The target is tumor protein p53 inducible protein 3.

Target sequence: ADRLLRIAVRTNALLFLQRQGQYDPPPGASSILGLEASGHIAELGPACQGHWKIGDPAMVLLPGGGQAQYVTAPEEFLMPIPAGLTLFQAAAIPEAWLTAFQLLHLLGNVQAGDSVLIHAGSSGVGTAAIQLARMAGAIPLVTAGSQHKLQMAEKLGAAAGFNYKEEDFSEATLKFTKGAGVNLILDCIGGSFWEKNVNCLALDGHWILYGLMGGTDVSGPLFSKLIFKRGSLITTMLRSRDKKYKQRLVEAFTKQILPHFSTESPQRLLPVLDRVYPVTAIQEAHAYMESNKNVGKIVLELPQ

Starting minibinder sequence: GSSDVDPGQVVLTADKEWAIEYMAKIDDDEELAEFFVSFMRGYGVSKEEARRIFADPEFRAELERAIAEVRAREAAAR

Computed backbone of the complex, before any changes:
């Protein structure tokens, strides 16, 4: 009892702030651009419709905003924290898992039996996508830049993993799929992976581009290769979608996915949290993220 | 207050001192219990366990002391 009281009054829950490569704030801005948070409801504005009460724990995808001990969010973007998870774990859910859900279900229409190639399999989005693909009965394959990252992806349910620095992942993917290729590619890399992506894409496959960590440019016969695959190249940027789209995404995710974070099955979903930094150490957190050594999400803890 | 929050918006916080300060404003024991149970879920504590903790006399004495300290501090600041 004493330990739990001390937890309740001493522990800072997190505003989770994770910068994406393309989300840099304008020059001169002093705040971290917030994409998600978890915390307790401290105030409810007029016209809130819901069942939320002061004190309820919640997590949220932020529409934008600075770093603060108190953040404002639309009521319709709130999600309940699954039973048994702490605010720290919940802070790792909104951005990564809503993205992965959008990529797999809304854009990719993943089906049981599909092979899904997930680049950056140890990233926040990648670790969520592996688990969601497996839950859908699909076969997740991953790429990553180190054996440690591949081993972690296997623990999450990846059926195979390829170190893109040491082998041609398109050849490895084709070998694993016995020449058929993958039905779906979740691609945060872009330019540098374009030819290998299309080479291992299955007939009628969907290639979903959601990031450009490997460059913006394509040189070569992309269109002819895509035509002969009857392939789809689908682009997305969740951040730029309107409020109504995000609300529907949040509602679908809350209904279809959140219950599986508290189930008693081997397929229980788990947010992957690498480490927590105090916000005063944000430069350290950035350096760690830029080193590309993290597995899953890095979370910033705001001061008391 | 609620007057500063735009329509349809909520304010989230992870400030640990906010929780005790808010509890210090609750006079009704059932309302205090409901707040405590909801608050503890953010630390992974089940509703059943939170209710057991709230009913524990030693815990209640510690909580009431923390609340009294907040009330005294706020009275001194007026």

All structures and binding outcomes described here were predicted computationally, and none was measured.

## F59M

Binder F59, in the fourth helix, rested against target L5. With F59M, predicted binding stayed about the same relative to the parent sequence, meaning the best design so far. Methionine kept the L5 contact and reached target D2, while contacts with target P46 and A42 dropped away elsewhere. A flexible hydrophobic side chain could apparently stand in for the ring, but the mutation was not kept.

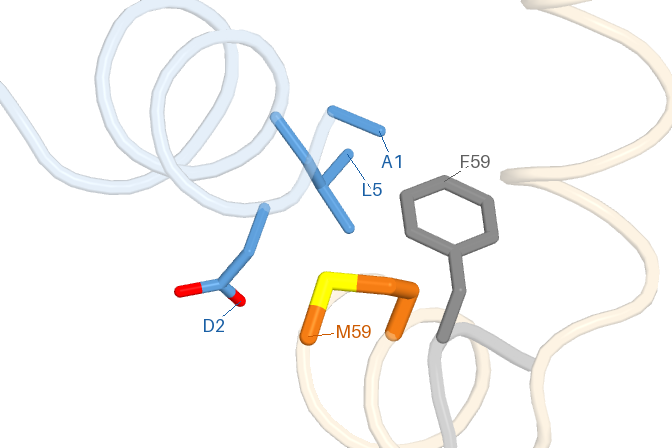
F59M beside target A1, D2 and L5, with the old side chain in gray, the new one in orange and target residues in blue. Throughout, dashed lines are the polar contacts of just the one model drawn; some don't hold up in repeat predictions, and the text doesn't count them.

## K16P

Binder K16, in the loop after the strand, touched target V9, R10 and Q304, hydrogen-bonding to Q304 and the R10 backbone. For predicted binding, K16P was beneficial. The pose shifted, and proline touched only Q304. The contacts alone did not explain the gain, though proline restricts the backbone and may have steadied the turn into the first helix. This variant became the parent sequence.

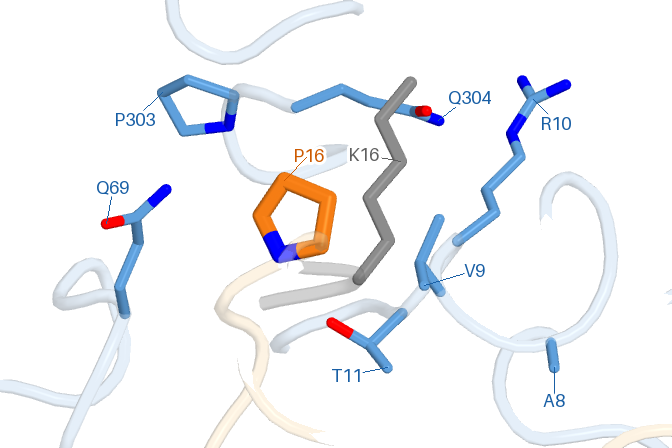
K16P with target V9, R10, Q69 and Q304.

## S38H

Binder S38, in the second helix, hydrogen-bonded to target D56. Following S38H, the complex showed greatly impaired predicted binding, and the mutation was dropped. Histidine kept the bond and lay against D56, but binder F35 lost contact with target I54. The bulkier ring may have pushed the helix away from that hydrophobic residue.

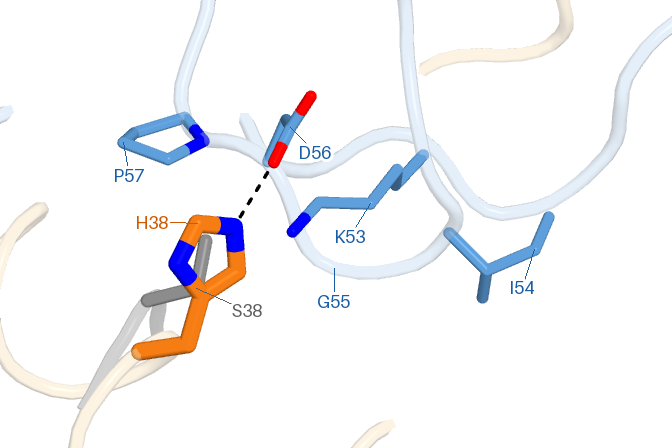
S38H with target I54, G55 and D56.

## F39E

Binder F39, also in the second helix, lay against target H40 and formed a hydrogen bond to it through the backbone. F39E made the binder's predicted hold far looser and was discarded. The variant could not be placed reliably, so its contacts were unknown. A carboxylate is costly to shield from water and was probably a poor substitute for a nonpolar ring.

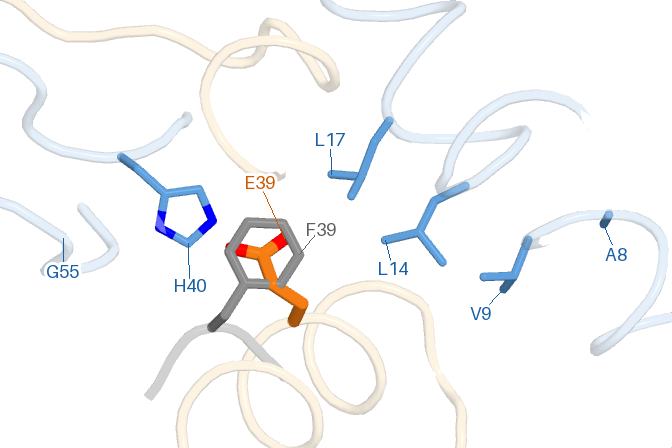
F39E with target A8, V9, L14 and H40.

## D15F

Binder D15, in the loop after the strand, touched target Y70 and hydrogen-bonded to it. When D15F was introduced, the modelled complex was much weaker, so aspartate stayed. The binder took a different pose, in which phenylalanine found no consistent partner. Its side chain cannot reproduce aspartate's hydrogen bonding, which may have helped position the loop.

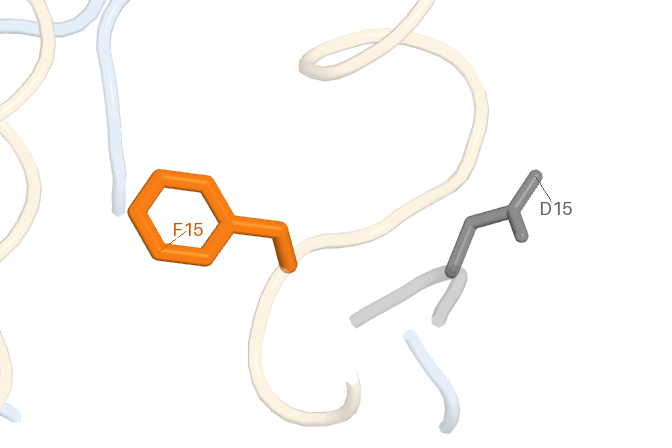
D15F, with the old binder laid onto the new pose and no target residue close enough to draw.

## W18F

Binder W18, in the first helix, sat against target I41, A42, I54 and G55. The W18F variant was predicted to bind better. Phenylalanine retained A42 and I54, while binder V45 gained target F16 and binder I53 gained target N12 and L15. The smaller ring probably preserved the essential hydrophobic contact while letting the binder settle closer elsewhere. W18F joined K16P in the parent sequence.

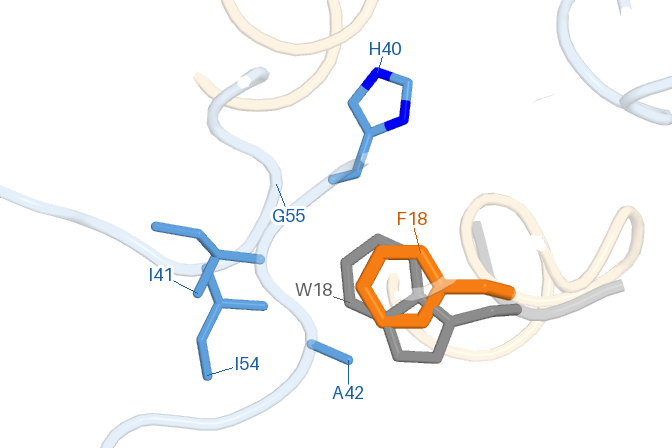
W18F with target I41, A42, I54 and G55, the old binder laid onto the new pose.

## E17R

Binder E17, in the first helix, formed a salt bridge with target R3. With E17R, predicted binding deteriorated, and the parent sequence stood. Arginine only grazed target Q69, and the neighbors suffered too: binder P16 lost its backbone hydrogen bond to R3, and binder A19 lost target L4. Reversing the charge likely turned attraction into repulsion at the target's N-terminal helix.

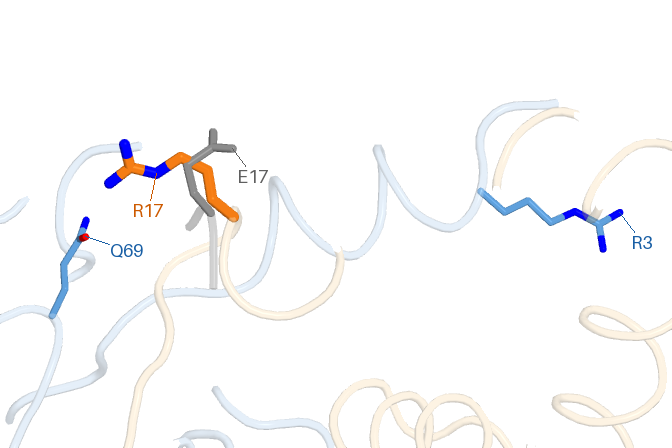
E17R with target R3 and Q69.

## I20Y

Binder I20, a turn further along, nestled against target R3 and L4. For predicted binding, I20Y was harmful, and it was not retained. The pose shifted, leaving tyrosine just brushing target L17. The hydrogen bonds from binder D15 to target Y70 and binder P16 to target R3 disappeared. The long, rigid side chain probably did not fit where isoleucine had.

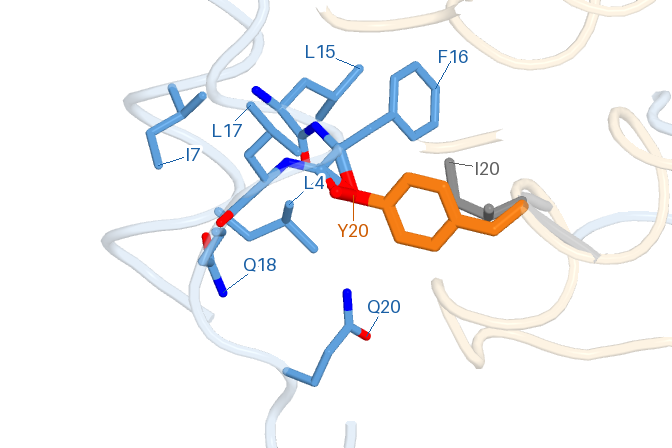
I20Y with target L4, I7 and L17.

## T13V

Binder T13, in the strand, touched target H40, A42 and Y70, paired backbones with H40 and hydrogen-bonded to the Q69 backbone. Following T13V, the complex showed impaired predicted binding, so threonine remained. Valine kept the backbone pairing and the A42 and Y70 contacts, but lost the Q69 bond and the packing against H40. Because these side chains have nearly the same shape, the missing hydroxyl was the likely cause.

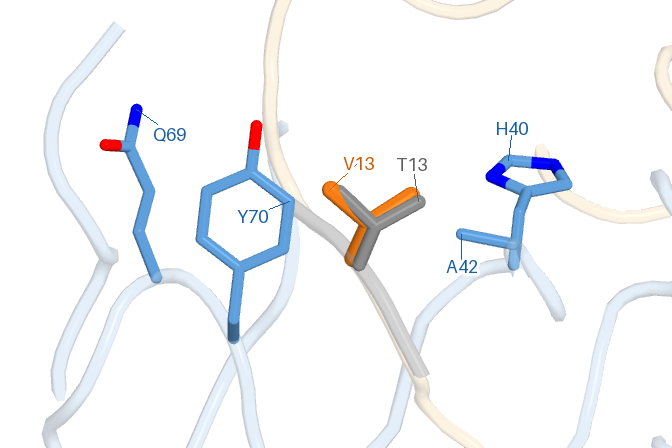
T13V with target H40, A42, Q69 and Y70.

## Y22V

Binder Y22, in the first helix, leaned on target I54. Y22V loosened the binder's predicted hold and was set aside. Valine still reached I54, so the contacts offered no clear explanation. It may have covered less of that surface, and its branching close to the backbone tends to disfavor helices.

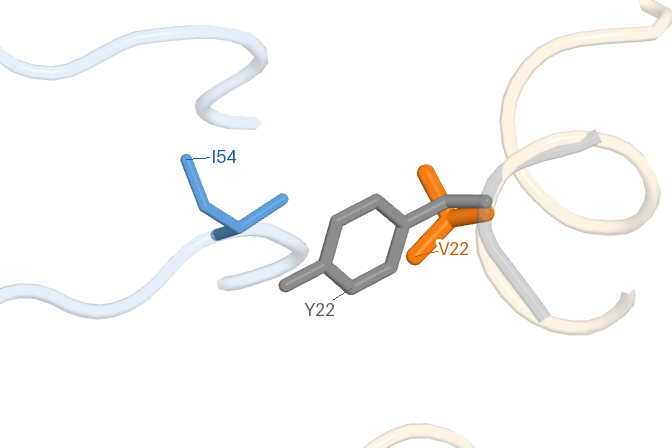
Y22V with target I54.

## A14H

Binder A14, just past the strand, shared a backbone hydrogen bond with target Q69. When A14H was introduced, the modelled complex was tighter. Histidine preserved that bond and reached target G28. At the strand's other end, binder P7 gained backbone bonds to target A47 and C48, and binder Q9 touched target T72. The ring may have filled spare room and seated the whole strand better. A14H was added to the parent sequence.

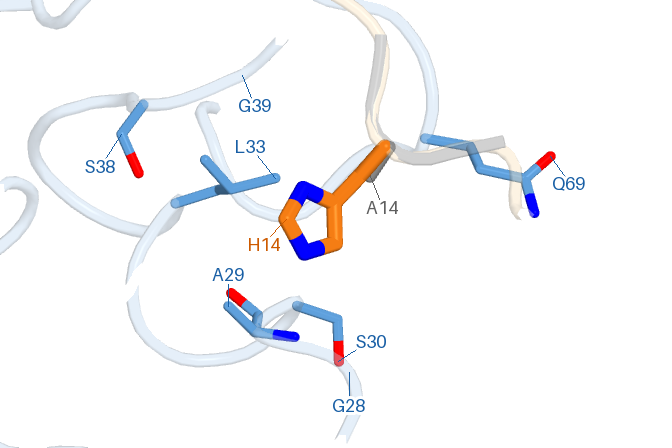
A14H with target G28, A29, S30 and Q69.

## V11N

Binder V11, in mid-strand, paired backbones with target A42 and E43 and set its side chain against target E43 and Y70. The V11N variant was predicted to bind far worse and was not carried forward. No dependable pose emerged. Asparagine is polar and favors strands much less than valine, so it may have undermined both the packing and the pairing.

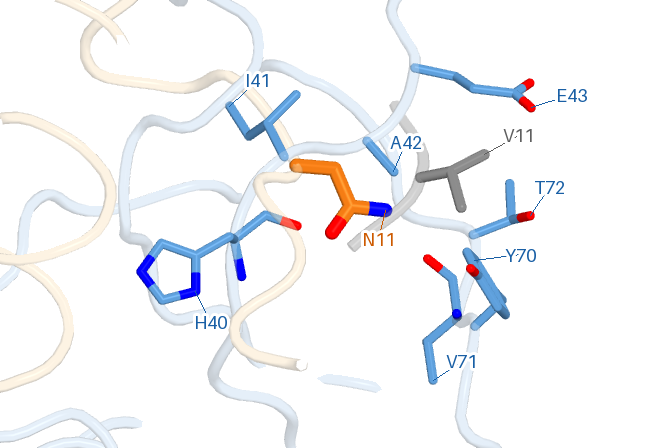
V11N, laid onto the earlier design's pose, with target A42, E43 and Y70.

## F39K

In the current parent sequence, binder F39 touched target D2, L4 and H40, keeping its backbone hydrogen bond to H40. With F39K, predicted binding deteriorated sharply, and phenylalanine was kept. Lysine touched and hydrogen-bonded to H40 but lost D2 and L4, and binder P7's backbone bonds vanished. Since glutamate had also fared badly, the position seemed to need nonpolar bulk rather than either charge.

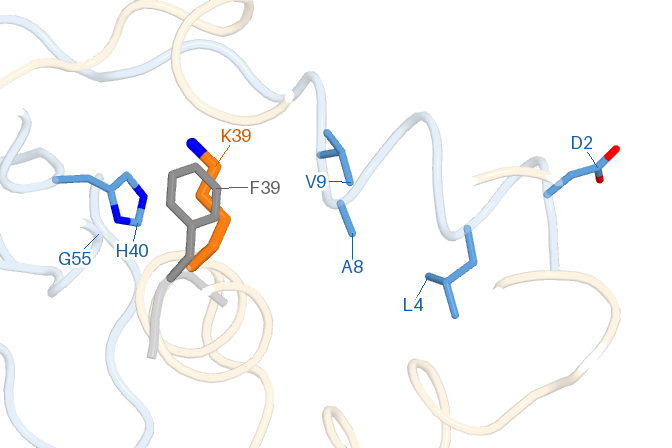
F39K with target D2, L4 and H40.

## D56E

Binder D56, in the loop before the fourth helix, touched target N12. For predicted binding, D56E was inconsequential, and the parent sequence was unchanged. Glutamate made only glancing contact with target T11 and N12. The charge was conserved, and this probably peripheral site seemed indifferent to the extra length.

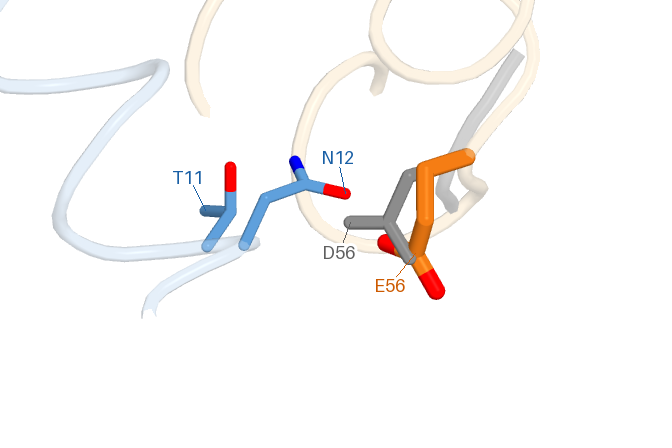
D56E with target T11 and N12.

## E62V

Binder E62, in the fourth helix, formed a salt bridge with target R10 and touched target T11. Following E62V, the complex showed weaker predicted binding, and the mutation was left behind. Valine merely skimmed target N12, and the binder's first helix lost contacts with target R3 and L4. The salt bridge had probably helped hold the target's N-terminal helix against the binder.

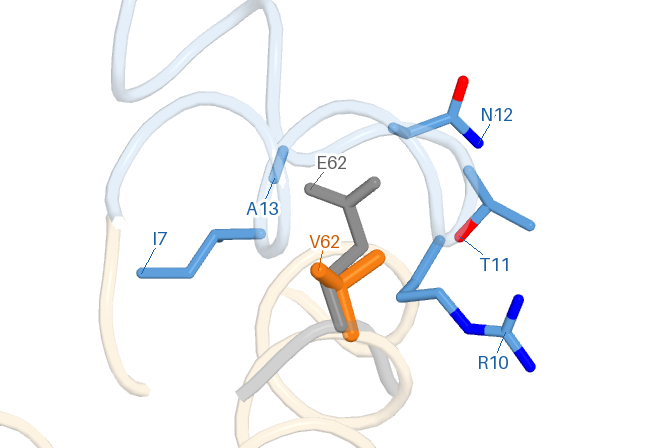
E62V with target R10, T11 and N12, the old binder laid onto the new pose.

## Y43M

Binder Y43, in the second helix, lay against target D2, L5 and H40. Y43M left the binder's predicted hold much looser and was not adopted. Methionine kept D2 and L5 but exchanged H40 for target P26, while binder I53 lost target A8 and binder P7 lost its backbone bonds. Tyrosine's broad, rigid ring may have braced these surfaces in a way a flexible chain could not.

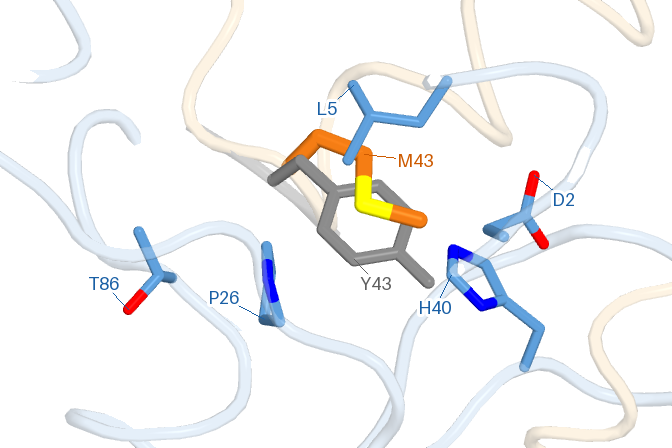
Y43M with target D2, L5, P26 and H40.

## The final design

The best design carried A14H/K16P/W18F. It was predicted to bind far better than the starting design, with a confidently modelled interface.

Final sequence: GSSDVDPGQVVLTHDPEFAIEYMAKIDDDEELAEFFVSFMRGYGVSKEEARRIFADPEFRAELERAIAEVRAREAAAR

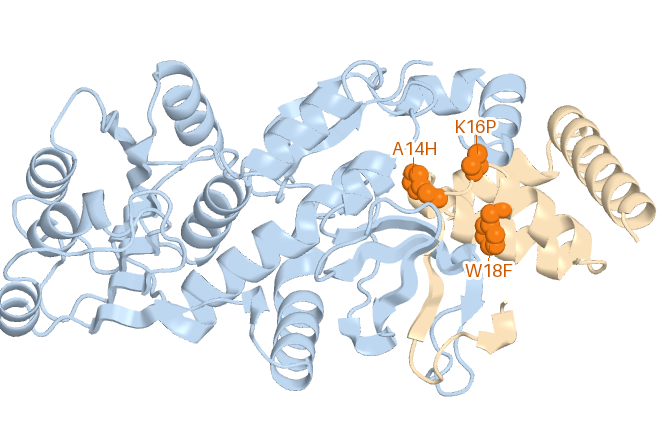
The final complex, with the target in pale blue, the binder in pale orange and side chains that differ from the start as orange spheres.

## What this target wants

The predictions favored a binder strand, Q9 to T13, pairing with the target's backbone around H40 to G45 and V71 to A73. Within it, they preferred strand-forming, nonpolar valine at position 11 and a hydroxyl at 13. In the following binder loop, they favored histidine at 14, aspartate at 15 near target Y70, and proline at 16.

Aromatic residues were favored at binder positions 39 and 43, against target H40 and the N-terminal helix, and at 18 and 22, against target I54, with phenylalanine preferred to tryptophan at 18. Acidic binder residues at 17 and 62 complemented target R3 and R10. Binder positions 56 and 59 tolerated the conservative substitutions tried.

The predictions argued against charge at binder position 39, added bulk at 20 or 38, and removal of the polar groups at 13, 15, 17 or 62. They favored mutations that left both the strand pairing and the grip on the target's N-terminal helix in place.